The starting design is a 73-residue minibinder of three helices, set against a DUF1617 domain-containing protein from Gemella. Every structure and outcome described here is computed, and none is measured.

Target: MELKIQNKDLEILLQTVSNLPIKKMKANRGRAKFLKKLQEKLETYIEDRTELAKVYVEYDKDQPKVDSDGNLIYKDNANVDEFIKELNELNTESVIIQGGEYSERYTDFFNDLLELEVELSAYETILIDDILEQFEKGDKE

Starting design: MDLRSEMREVFKKANSTKDKEELKELYKEFKKLFKEFKEEVYMNEEKDEDNDKAQVYLFQFEYLLRFLEEKLE

In silico complex, binder last:
């Protein structure tokens, strides 16, 4: 199993998966491993995003500075167009999640997800469909 | 009025108010608007520069939401 997930989708996917009404413990063991991997990738993305933003934006420790209207306060001579470009590149970069030693647990989770009755937002539906398509391709023998 | 403008107006009120009950209501409104704005940005098929700028606005508003959460503490 190998899943490609864009950085910008990691937090939404983590929240969506966390809230799925899964009752089977066999599937929940797979969900737990998937959530752990998503969290690891999300933490790295947040670190990378912070490092990127600090090049352009004034920070107070780990918090970007904003004015009274909530607008970001940029460093002197910051190239805002370049920040926009680099942020978009980072957000659309994909991370890889591989099953490895837990491939069977991931399979248990995704097989249960295929049959799950759940209400999702439009974007959550698109995202989950993409993940399931990737799983189905990787699951073919 | 577009969602960004609404969010800025809500934030300005929330940032200036001294009434905790008003702050709680404005925070709920901001959080709802932010969810709607994220959905709009992610569902937009537009591939031009305006969508790229939206990624910066998402970054900004995520921080503003957390700022308001801390203020409620």
């Amino acid at each position: 199993m190998e899943l490609k997930i864009q950085n910008k989708d990691l937090e939404i996917l983590l929240q969506t998966v966390s809230n799925l009404p899964i009752k089977k413990m066999k599937a929940n063991r797979g969900r737990a491993k998937f959530l752990k991997k998503l969290q690891e990738k999300l933490e790295t993305y947040i670190e990378d995003r912070t490092e990127l933003a600090k090049v352009y934006v004034e920070y107070d420790k780990d918090q970007p500075k904003v004015d009274s209207d909530g607008n970001l306060i940029y460093k002197d001579n910051a190239n805002v167009d370049e920040f926009i470009k680099e942020l978009n590149e980072l957000n659309t970069e994909s991370v890889i999640i591989q099953g490895g030693e837990y491939s069977e647990r991931y399979t248990d989770f995704f097989n249960d997800l295929l049959e799950l009755e759940v209400e999702l937002s439009a974007y959550e539906t698109i995202l989950i469909d993409d993940i399931l398509e990737q799983f189905e391709k990787g699951d073919k023998e | 009025m577009d969602l960004r403008s609404e969010m800025r107006e809500v934030f300005k009120k929330a940032n200036s108010t001294k009434d905790k009950e008003e702050l709680k209501e404005l925070y709920k409104e901001f959080k709802k608007l932010f969810k709607e704005f994220k959905e709009e940005v992610y569902m937009n098929e537009e591939k031009d520069e305006d969508n790229d700028k939206a990624q910066v606005y998402l970054f900004q508003f995520e921080y503003l939401l957390r700022f308001l959460e801390e203020k409620l503490e």

Binder helix 3 supplies much of the interface. Its V56 rests on the target's F83, I84 and L87, its F59 lies among the target's R49, A53, P64 and L72, and its Q60, Y63 and L64 follow the target loop from Q63 to L72. On helix 1, F11 and K12 meet that loop at target D69. On helix 2, E39, Y42 and M43 gather around target Y123.

Each mutant is compared with the parent, the best design so far. Residues belong to the binder unless marked as the target's.

Q: What does Y42T do to the binder's predicted affinity?

A: It lowers it, and the parent stays. Y42 lies against the target's K8, I12 and Y123 and hydrogen-bonds to that lysine's backbone. Threonine keeps only the contact with target Y123, probably because it is too short to span the patch.

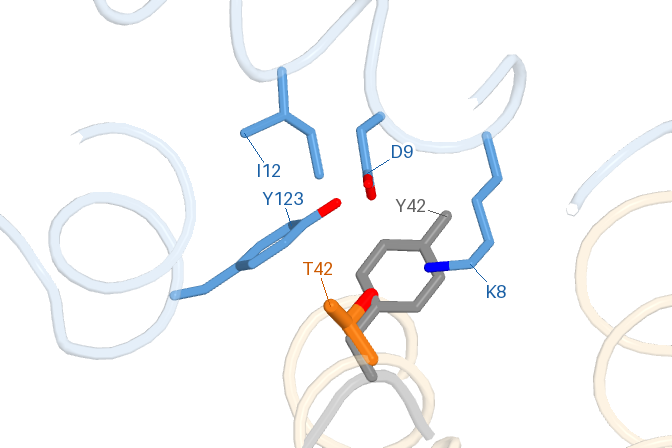
Y42T beside target K8, I12 and Y123, with the old side chain gray, the new one orange and target residues blue. Dashes in these pictures mark polar contacts in a single prediction; the discussion ignores those that don't recur across predictions.

Q: In what direction, if any, would F11Y move modelled binding?

A: Upward, and this mutant becomes the parent. Both rings rest on target D69 and G70, while F67 on helix 3 newly meets target Q63 and V66. A hydroxyl may suit this polar loop, but it makes no evident hydrogen bond, so the contacts only partly explain the gain.

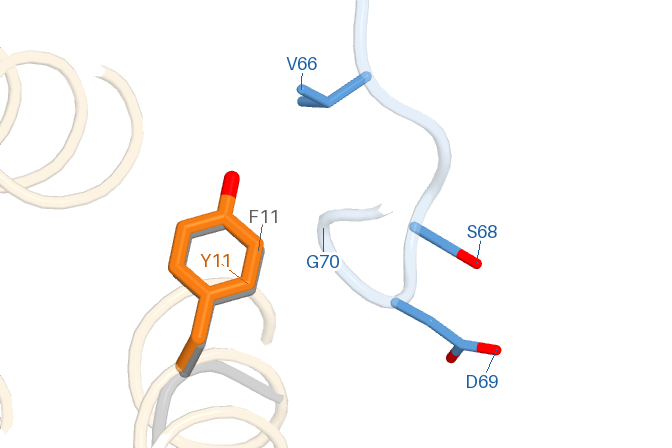
F11Y beside target V66, S68, D69 and G70.

Q: What is the expected effect of E39F/Q60Y on binding?

A: It is expected to diminish binding sharply, so the parent stays. In the parent, E39 hydrogen-bonds to the backbone of target Y123, and Q60 to that of target G70. The mutant cannot be placed reliably on the target. Either bulky ring might crowd its site, but their effects cannot be separated.

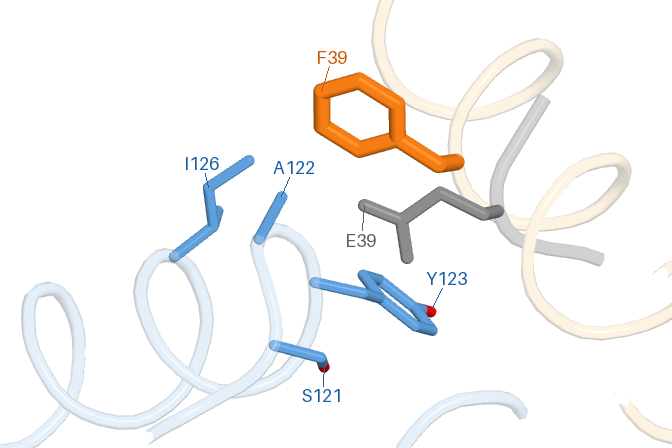
E39F near target S121, A122, Y123 and I126.

Q: What does E39M do to predicted affinity?

A: Nothing meaningful, and it is not kept. Methionine still leans on target Y123 but gives up the backbone hydrogen bond, which therefore seems dispensable.

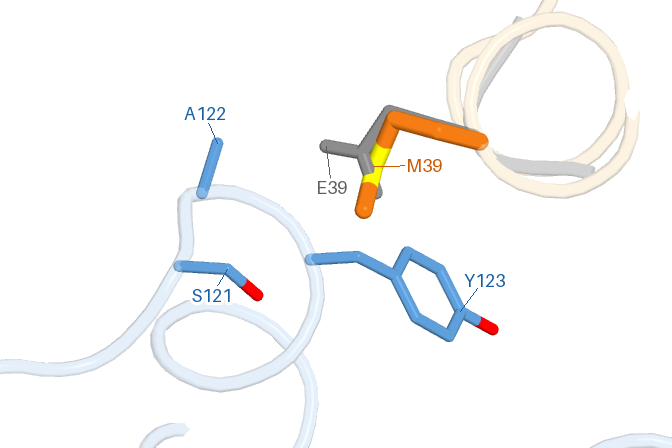
E39M beside target S121, A122 and Y123.

Q: Which way, if at all, would E39A/K53R move modelled binding?

A: It stays put, as does the parent. Alanine makes no lasting contact, while R53 forms a salt bridge with target D81 and settles against target I84, which lysine only grazes. The effects may cancel, or both may be small. Since position 39 tolerates two quite different replacements, suspicion for the earlier loss leans toward Q60Y, though F39 is not cleared.

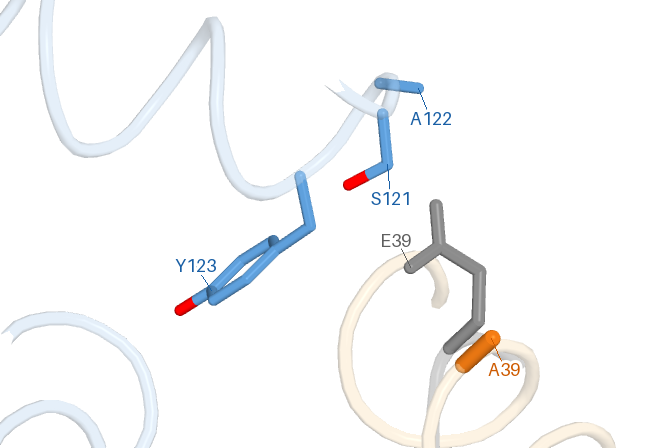
E39A near target S121, A122 and Y123.

Q: How is R8E/Y11I/F59V/Y63F expected to affect binding?

A: It should diminish it greatly, and the parent stays. E8 loses the hydrogen bond to target N71, and I11 leaves target D69 and G70. V59 gives up the phenylalanine's whole pocket and touches target L87 instead, while F63 keeps target P64 and adds target L72. The binder shifts, plausibly from losing the rings at 11 and 59, though no substitution is isolated.

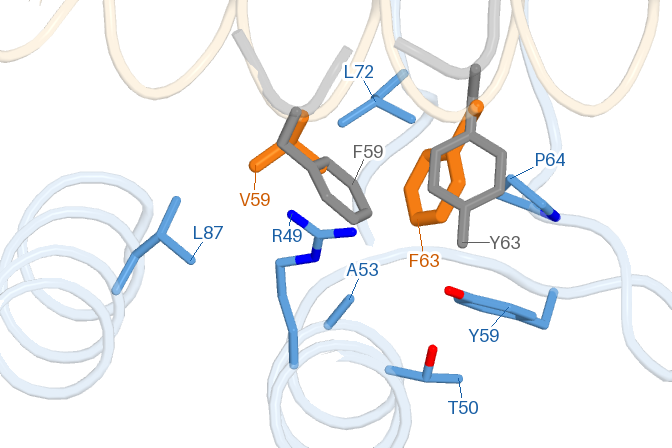
F59V and Y63F among target R49, A53, P64, L72 and L87.

Q: What does E45D do to predicted affinity?

A: Affinity holds steady, and the parent is unchanged. E45 only brushes target K8, and the shorter aspartate makes no lasting contact. There appears to be little to lose here.

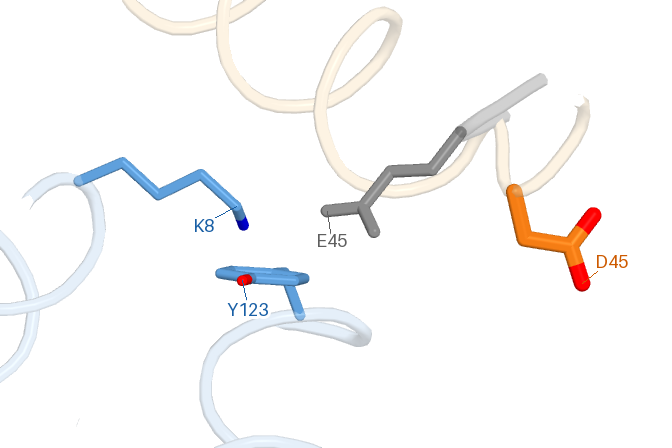
E45D near target K8 and Y123.

Q: In what direction, if any, would R8Q/D52P move modelled binding?

A: Upward, and both substitutions are carried forward. Q8 keeps arginine's hydrogen bond to target N71 and adds one to the backbone of target D69. P52 only skims target I84 and N88, where D52's backbone hydrogen-bonds to that asparagine. The extra bond could help, as could proline stiffening the loop before helix 3, so the credit goes to the pair.

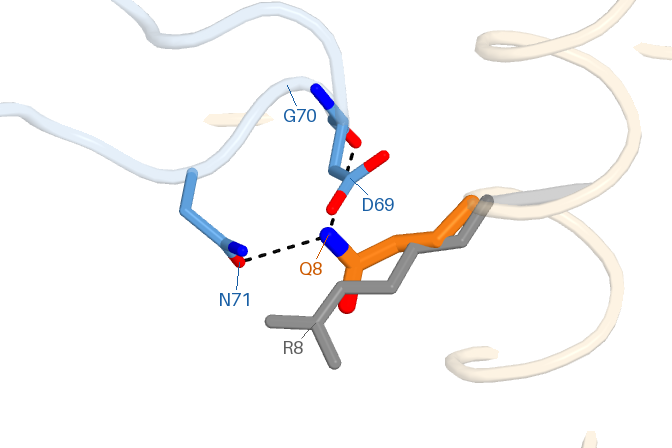
R8Q beside target D69, G70 and N71.

Q: What is the expected effect of Q8W/Y42K/E45D/E70D?

A: Much weaker predicted binding, so the parent stays. W8 lies across target S68, D69 and G70 without glutamine's hydrogen bonds, while Y11 loses its hold on the loop and K12 its salt bridge to target D69. K42 retains only target Y123. D45 preserves the salt bridge this parent makes to target K8, but D70 loses a hydrogen bond to target Q63. Disturbing helices 1 and 2 together is the likely cost.

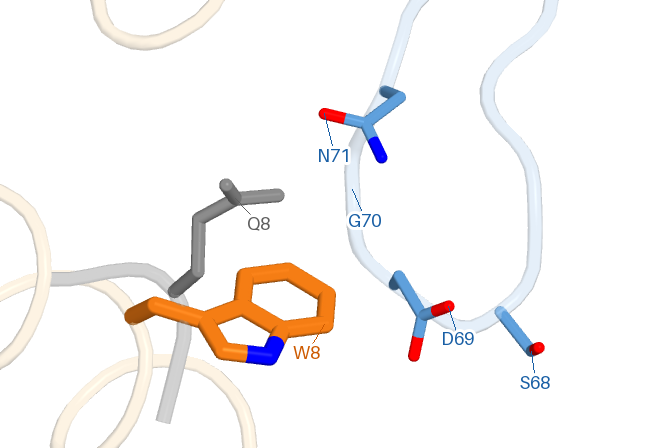
Q8W against target S68, D69, G70 and N71.

Q: What does Y11H/Y42E do to predicted affinity?

A: It lowers it, and neither substitution is kept. H11 only grazes the target loop, and F67 loses target Q63 and V66. E42 forms a salt bridge with target K8 but gives up the backbone hydrogen bond there, along with target I12. The new charge pair does not appear to cover these losses.

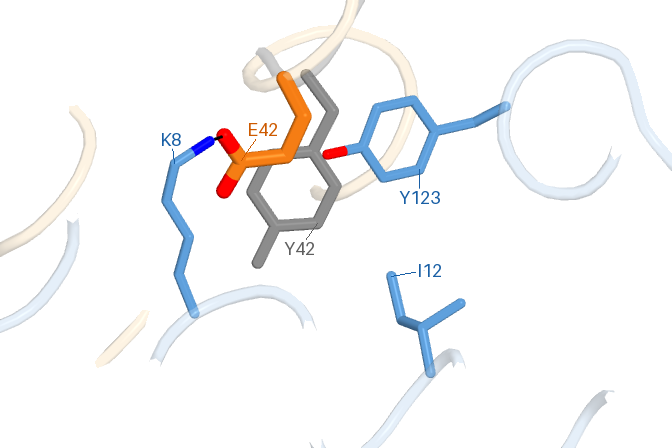
Y42E beside target K8, I12 and Y123.

Q: Where would Y11A/E70R move modelled binding, if anywhere?

A: Far downward, leaving the parent in place. A11 loses target D69 and G70, and the neighbouring Q8 loses both its hydrogen bonds. R70 merely brushes target Q63, to which glutamate hydrogen-bonds. The ring at 11 may help hold helix 1 against the loop, though E70R could share the blame.

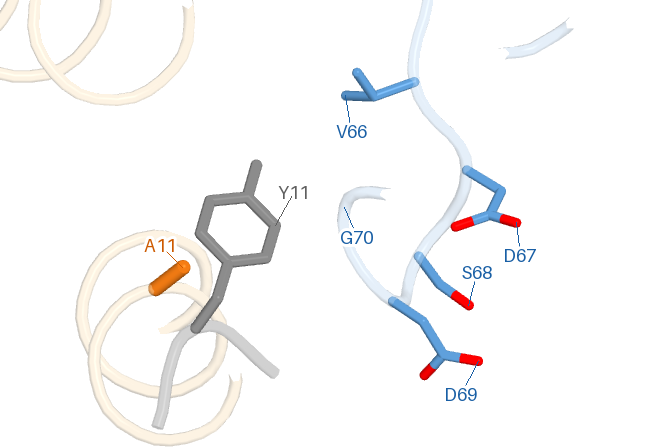
Y11A near the target loop from V66 to G70.

Q: How is K35R/M43L expected to affect binding?

A: No real effect is expected, and the parent stays. Neither residue at 35 engages the target steadily. L43 keeps target A122 and Y123 but misses target I126, which suggests that methionine's full reach is unnecessary.

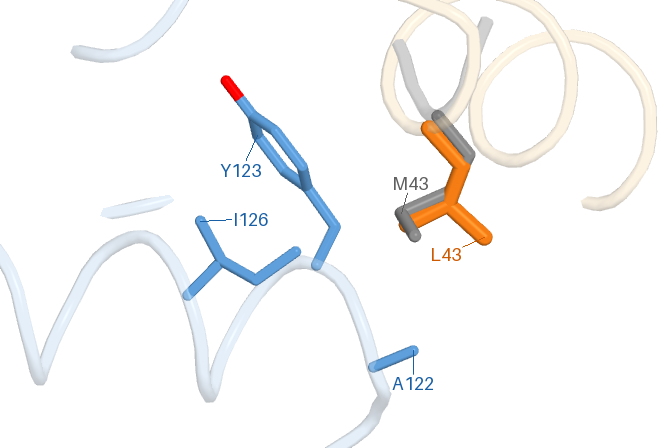
M43L beside target A122, Y123 and I126.

Q: What does L64N do to predicted affinity?

A: Nothing meaningful, so leucine remains. Asparagine gives up target V66 but stays against target G70 and hydrogen-bonds to its backbone. Q60 gains loop contacts, while Q8 loses its bond to target D69. Polar contacts seem to replace hydrophobic packing about evenly.

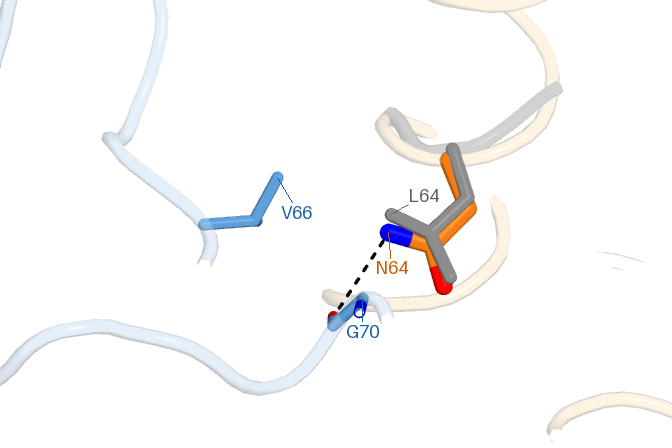
L64N beside target V66 and G70.

Q: In what direction, if any, would N15Y/E39I/E62Y/F67K move modelled binding?

A: Downward, and the parent stays. Y15 and I39 make no lasting contact, but the residues they replace hardly touch the target in this parent. Y62 removes an acid from beside target E11, yet also loses the salt bridge to target R49. K67 keeps target V66 and swaps packing on target Q63 for a hydrogen bond. The changes on helix 3 are the likelier causes, though neither is tested alone.

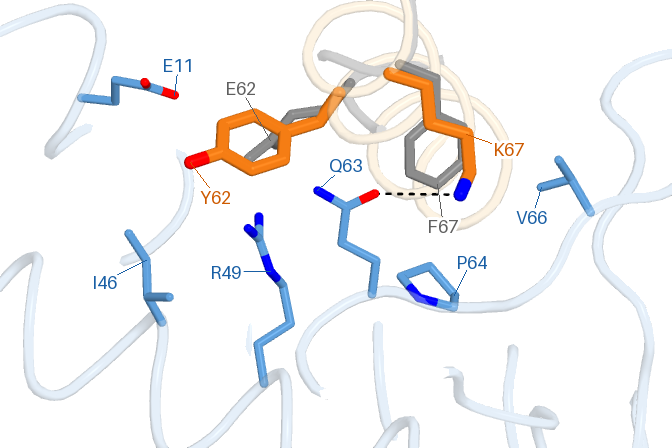
F67K and E62Y among target E11, R49, Q63 and V66.

Q: What is the expected effect of Q8Y/Y11M/N15L/E45D?

A: Binding is expected to fall steeply, so the parent stays. Y8 still hydrogen-bonds to target N71 but only leans on target D69. M11 and L15 find no steady partner, and D45 loses the salt bridge to target K8. Helix 3 sheds contacts too. The result fits a need for a ring at 11, without isolating it.

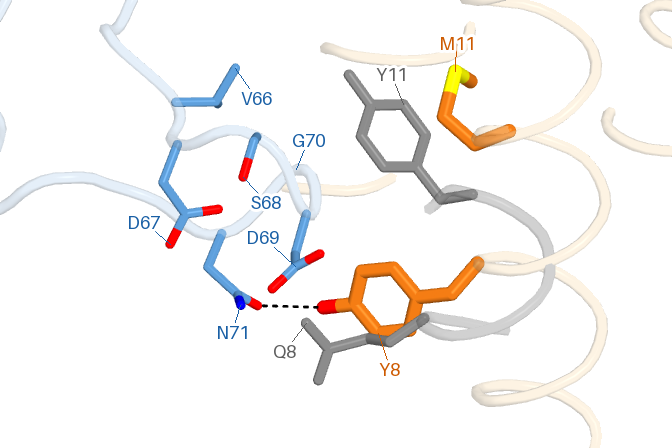
Q8Y and Y11M along the target loop from V66 to N71.

Q: What does K12I/M43L/Y63T/E70Q do to predicted affinity?

A: It holds steady, and the parent is retained. I12 trades a salt bridge with target D69 for packing against it, and L43 again misses target I126. T63 still meets target P64, and Q70 still hydrogen-bonds to target Q63. Each position keeps a partner, which may explain the tolerance.

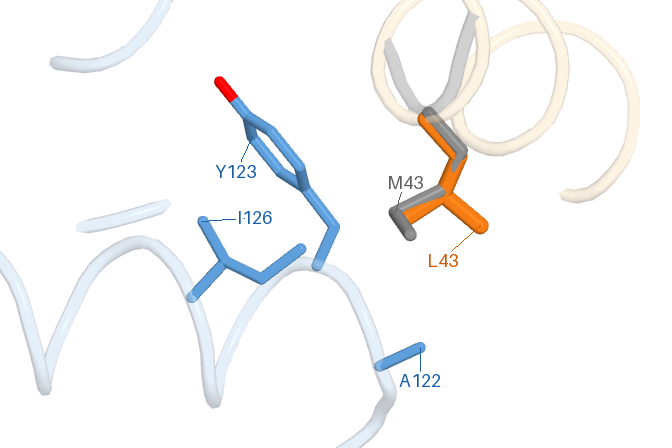
M43L near target A122, Y123 and I126.

Q: Which way, if at all, would Y11H alone move modelled binding?

A: Downward, so tyrosine stays. Histidine only skims target S68, D69 and G70, and F67 again loses target Q63 and V66. The smaller, more polar ring seems unable to seat itself on the loop. It could account for the drop with Y11H/Y42E, leaving the cost of Y42E uncertain.

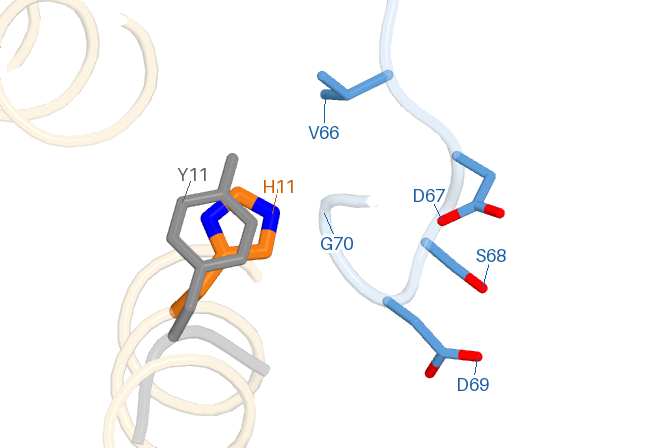
Y11H beside the target loop from V66 to G70.

Q: How is Q8M/Q60S/E62D/L64M expected to affect binding?

A: It should diminish it greatly, and the parent stays. S60 and M64 keep the old contacts, and D62 keeps the salt bridge to target R49. M8, however, cannot make glutamine's hydrogen bonds and instead lies on target D69 and G70, which Y11 vacates. As with W8, a nonpolar side chain may be displacing the tyrosine, though the other substitutions could contribute.

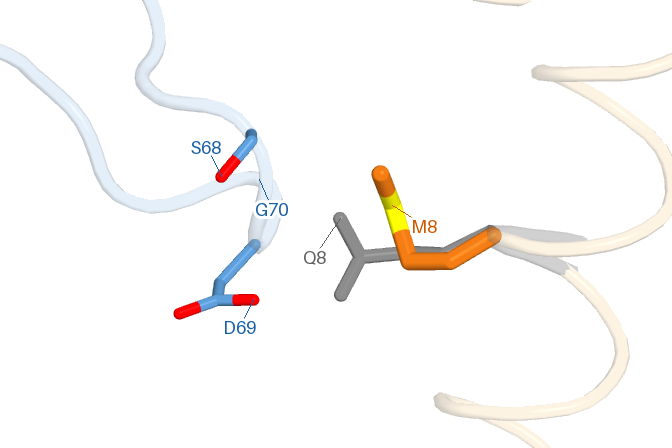
Q8M beside target S68, D69 and G70, with the old binder laid onto the new pose.

Q: What does K12I/Y42H/R66K/E70Q do to predicted affinity?

A: It raises it, and all four substitutions are kept. I12 rests on target D69 in place of the salt bridge, and Q70 only brushes target Q63. H42 loses the backbone bond to target K8 but, unlike threonine, lysine or glutamate, holds both target I12 and Y123. K66 makes no steady contact, removing a positive charge from beside target R49. E39 gains hydrogen bonds to target S121 and A122. Since K12I and E70Q also appear in a neutral mutant, reduced repulsion or a better fit on helix 2 may be responsible, but neither is isolated.

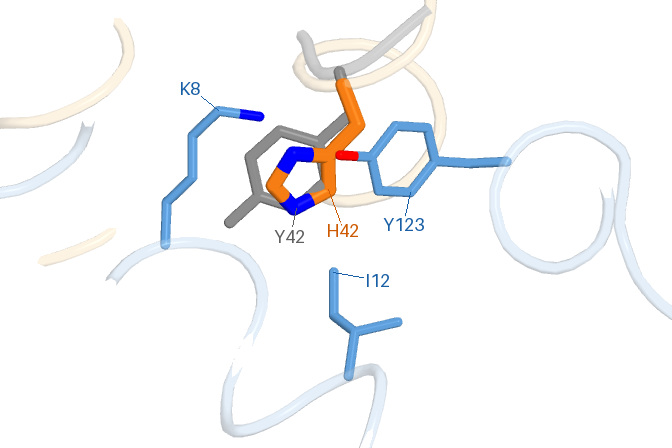
Y42H beside target K8, I12 and Y123.

That mutant is the best design overall, with a confidently modelled interface and far better predicted binding than the start. It carries R8Q/F11Y/K12I/Y42H/D52P/R66K/E70Q.

Final design: MDLRSEMQEVYIKANSTKDKEELKELYKEFKKLFKEFKEEVHMNEEKDEDNPKAQVYLFQFEYLLKFLEQKLE

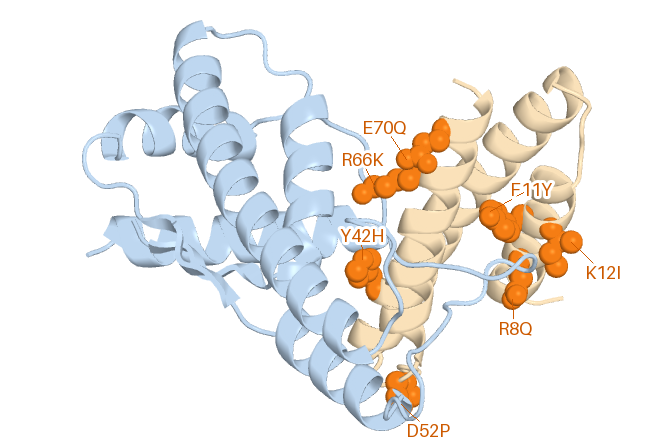
The final complex, with the target pale blue, the binder pale orange and side chains that differ from the start as orange spheres.

Against this target, the predictions favor a firm hold on the loop around its D69 and G70. Tyrosine at binder position 11 has the clearest support, beating phenylalanine and histidine in single substitutions. Beside it, they favor glutamine at 8, hydrogen-bonding to target D69 and N71. On helix 2, they favor a ring at 42 that spans target I12 and Y123, with methionine or leucine at 43.

On helix 3, the favored design keeps hydrophobic V56, F59 and F67 against the target, Q60 bonded to the backbone of target G70, and E62 paired with target R49, though none of these is tested alone. Positions 12, 39, 45, 63 and 64 look more forgiving.

The predictions argue against small or non-aromatic residues at 11 and threonine at 42. With less certainty, since the evidence comes from combined substitutions, they also disfavor large hydrophobic residues at 8, a small side chain at 59, a bulky ring at 60 and a positive charge close to target R49.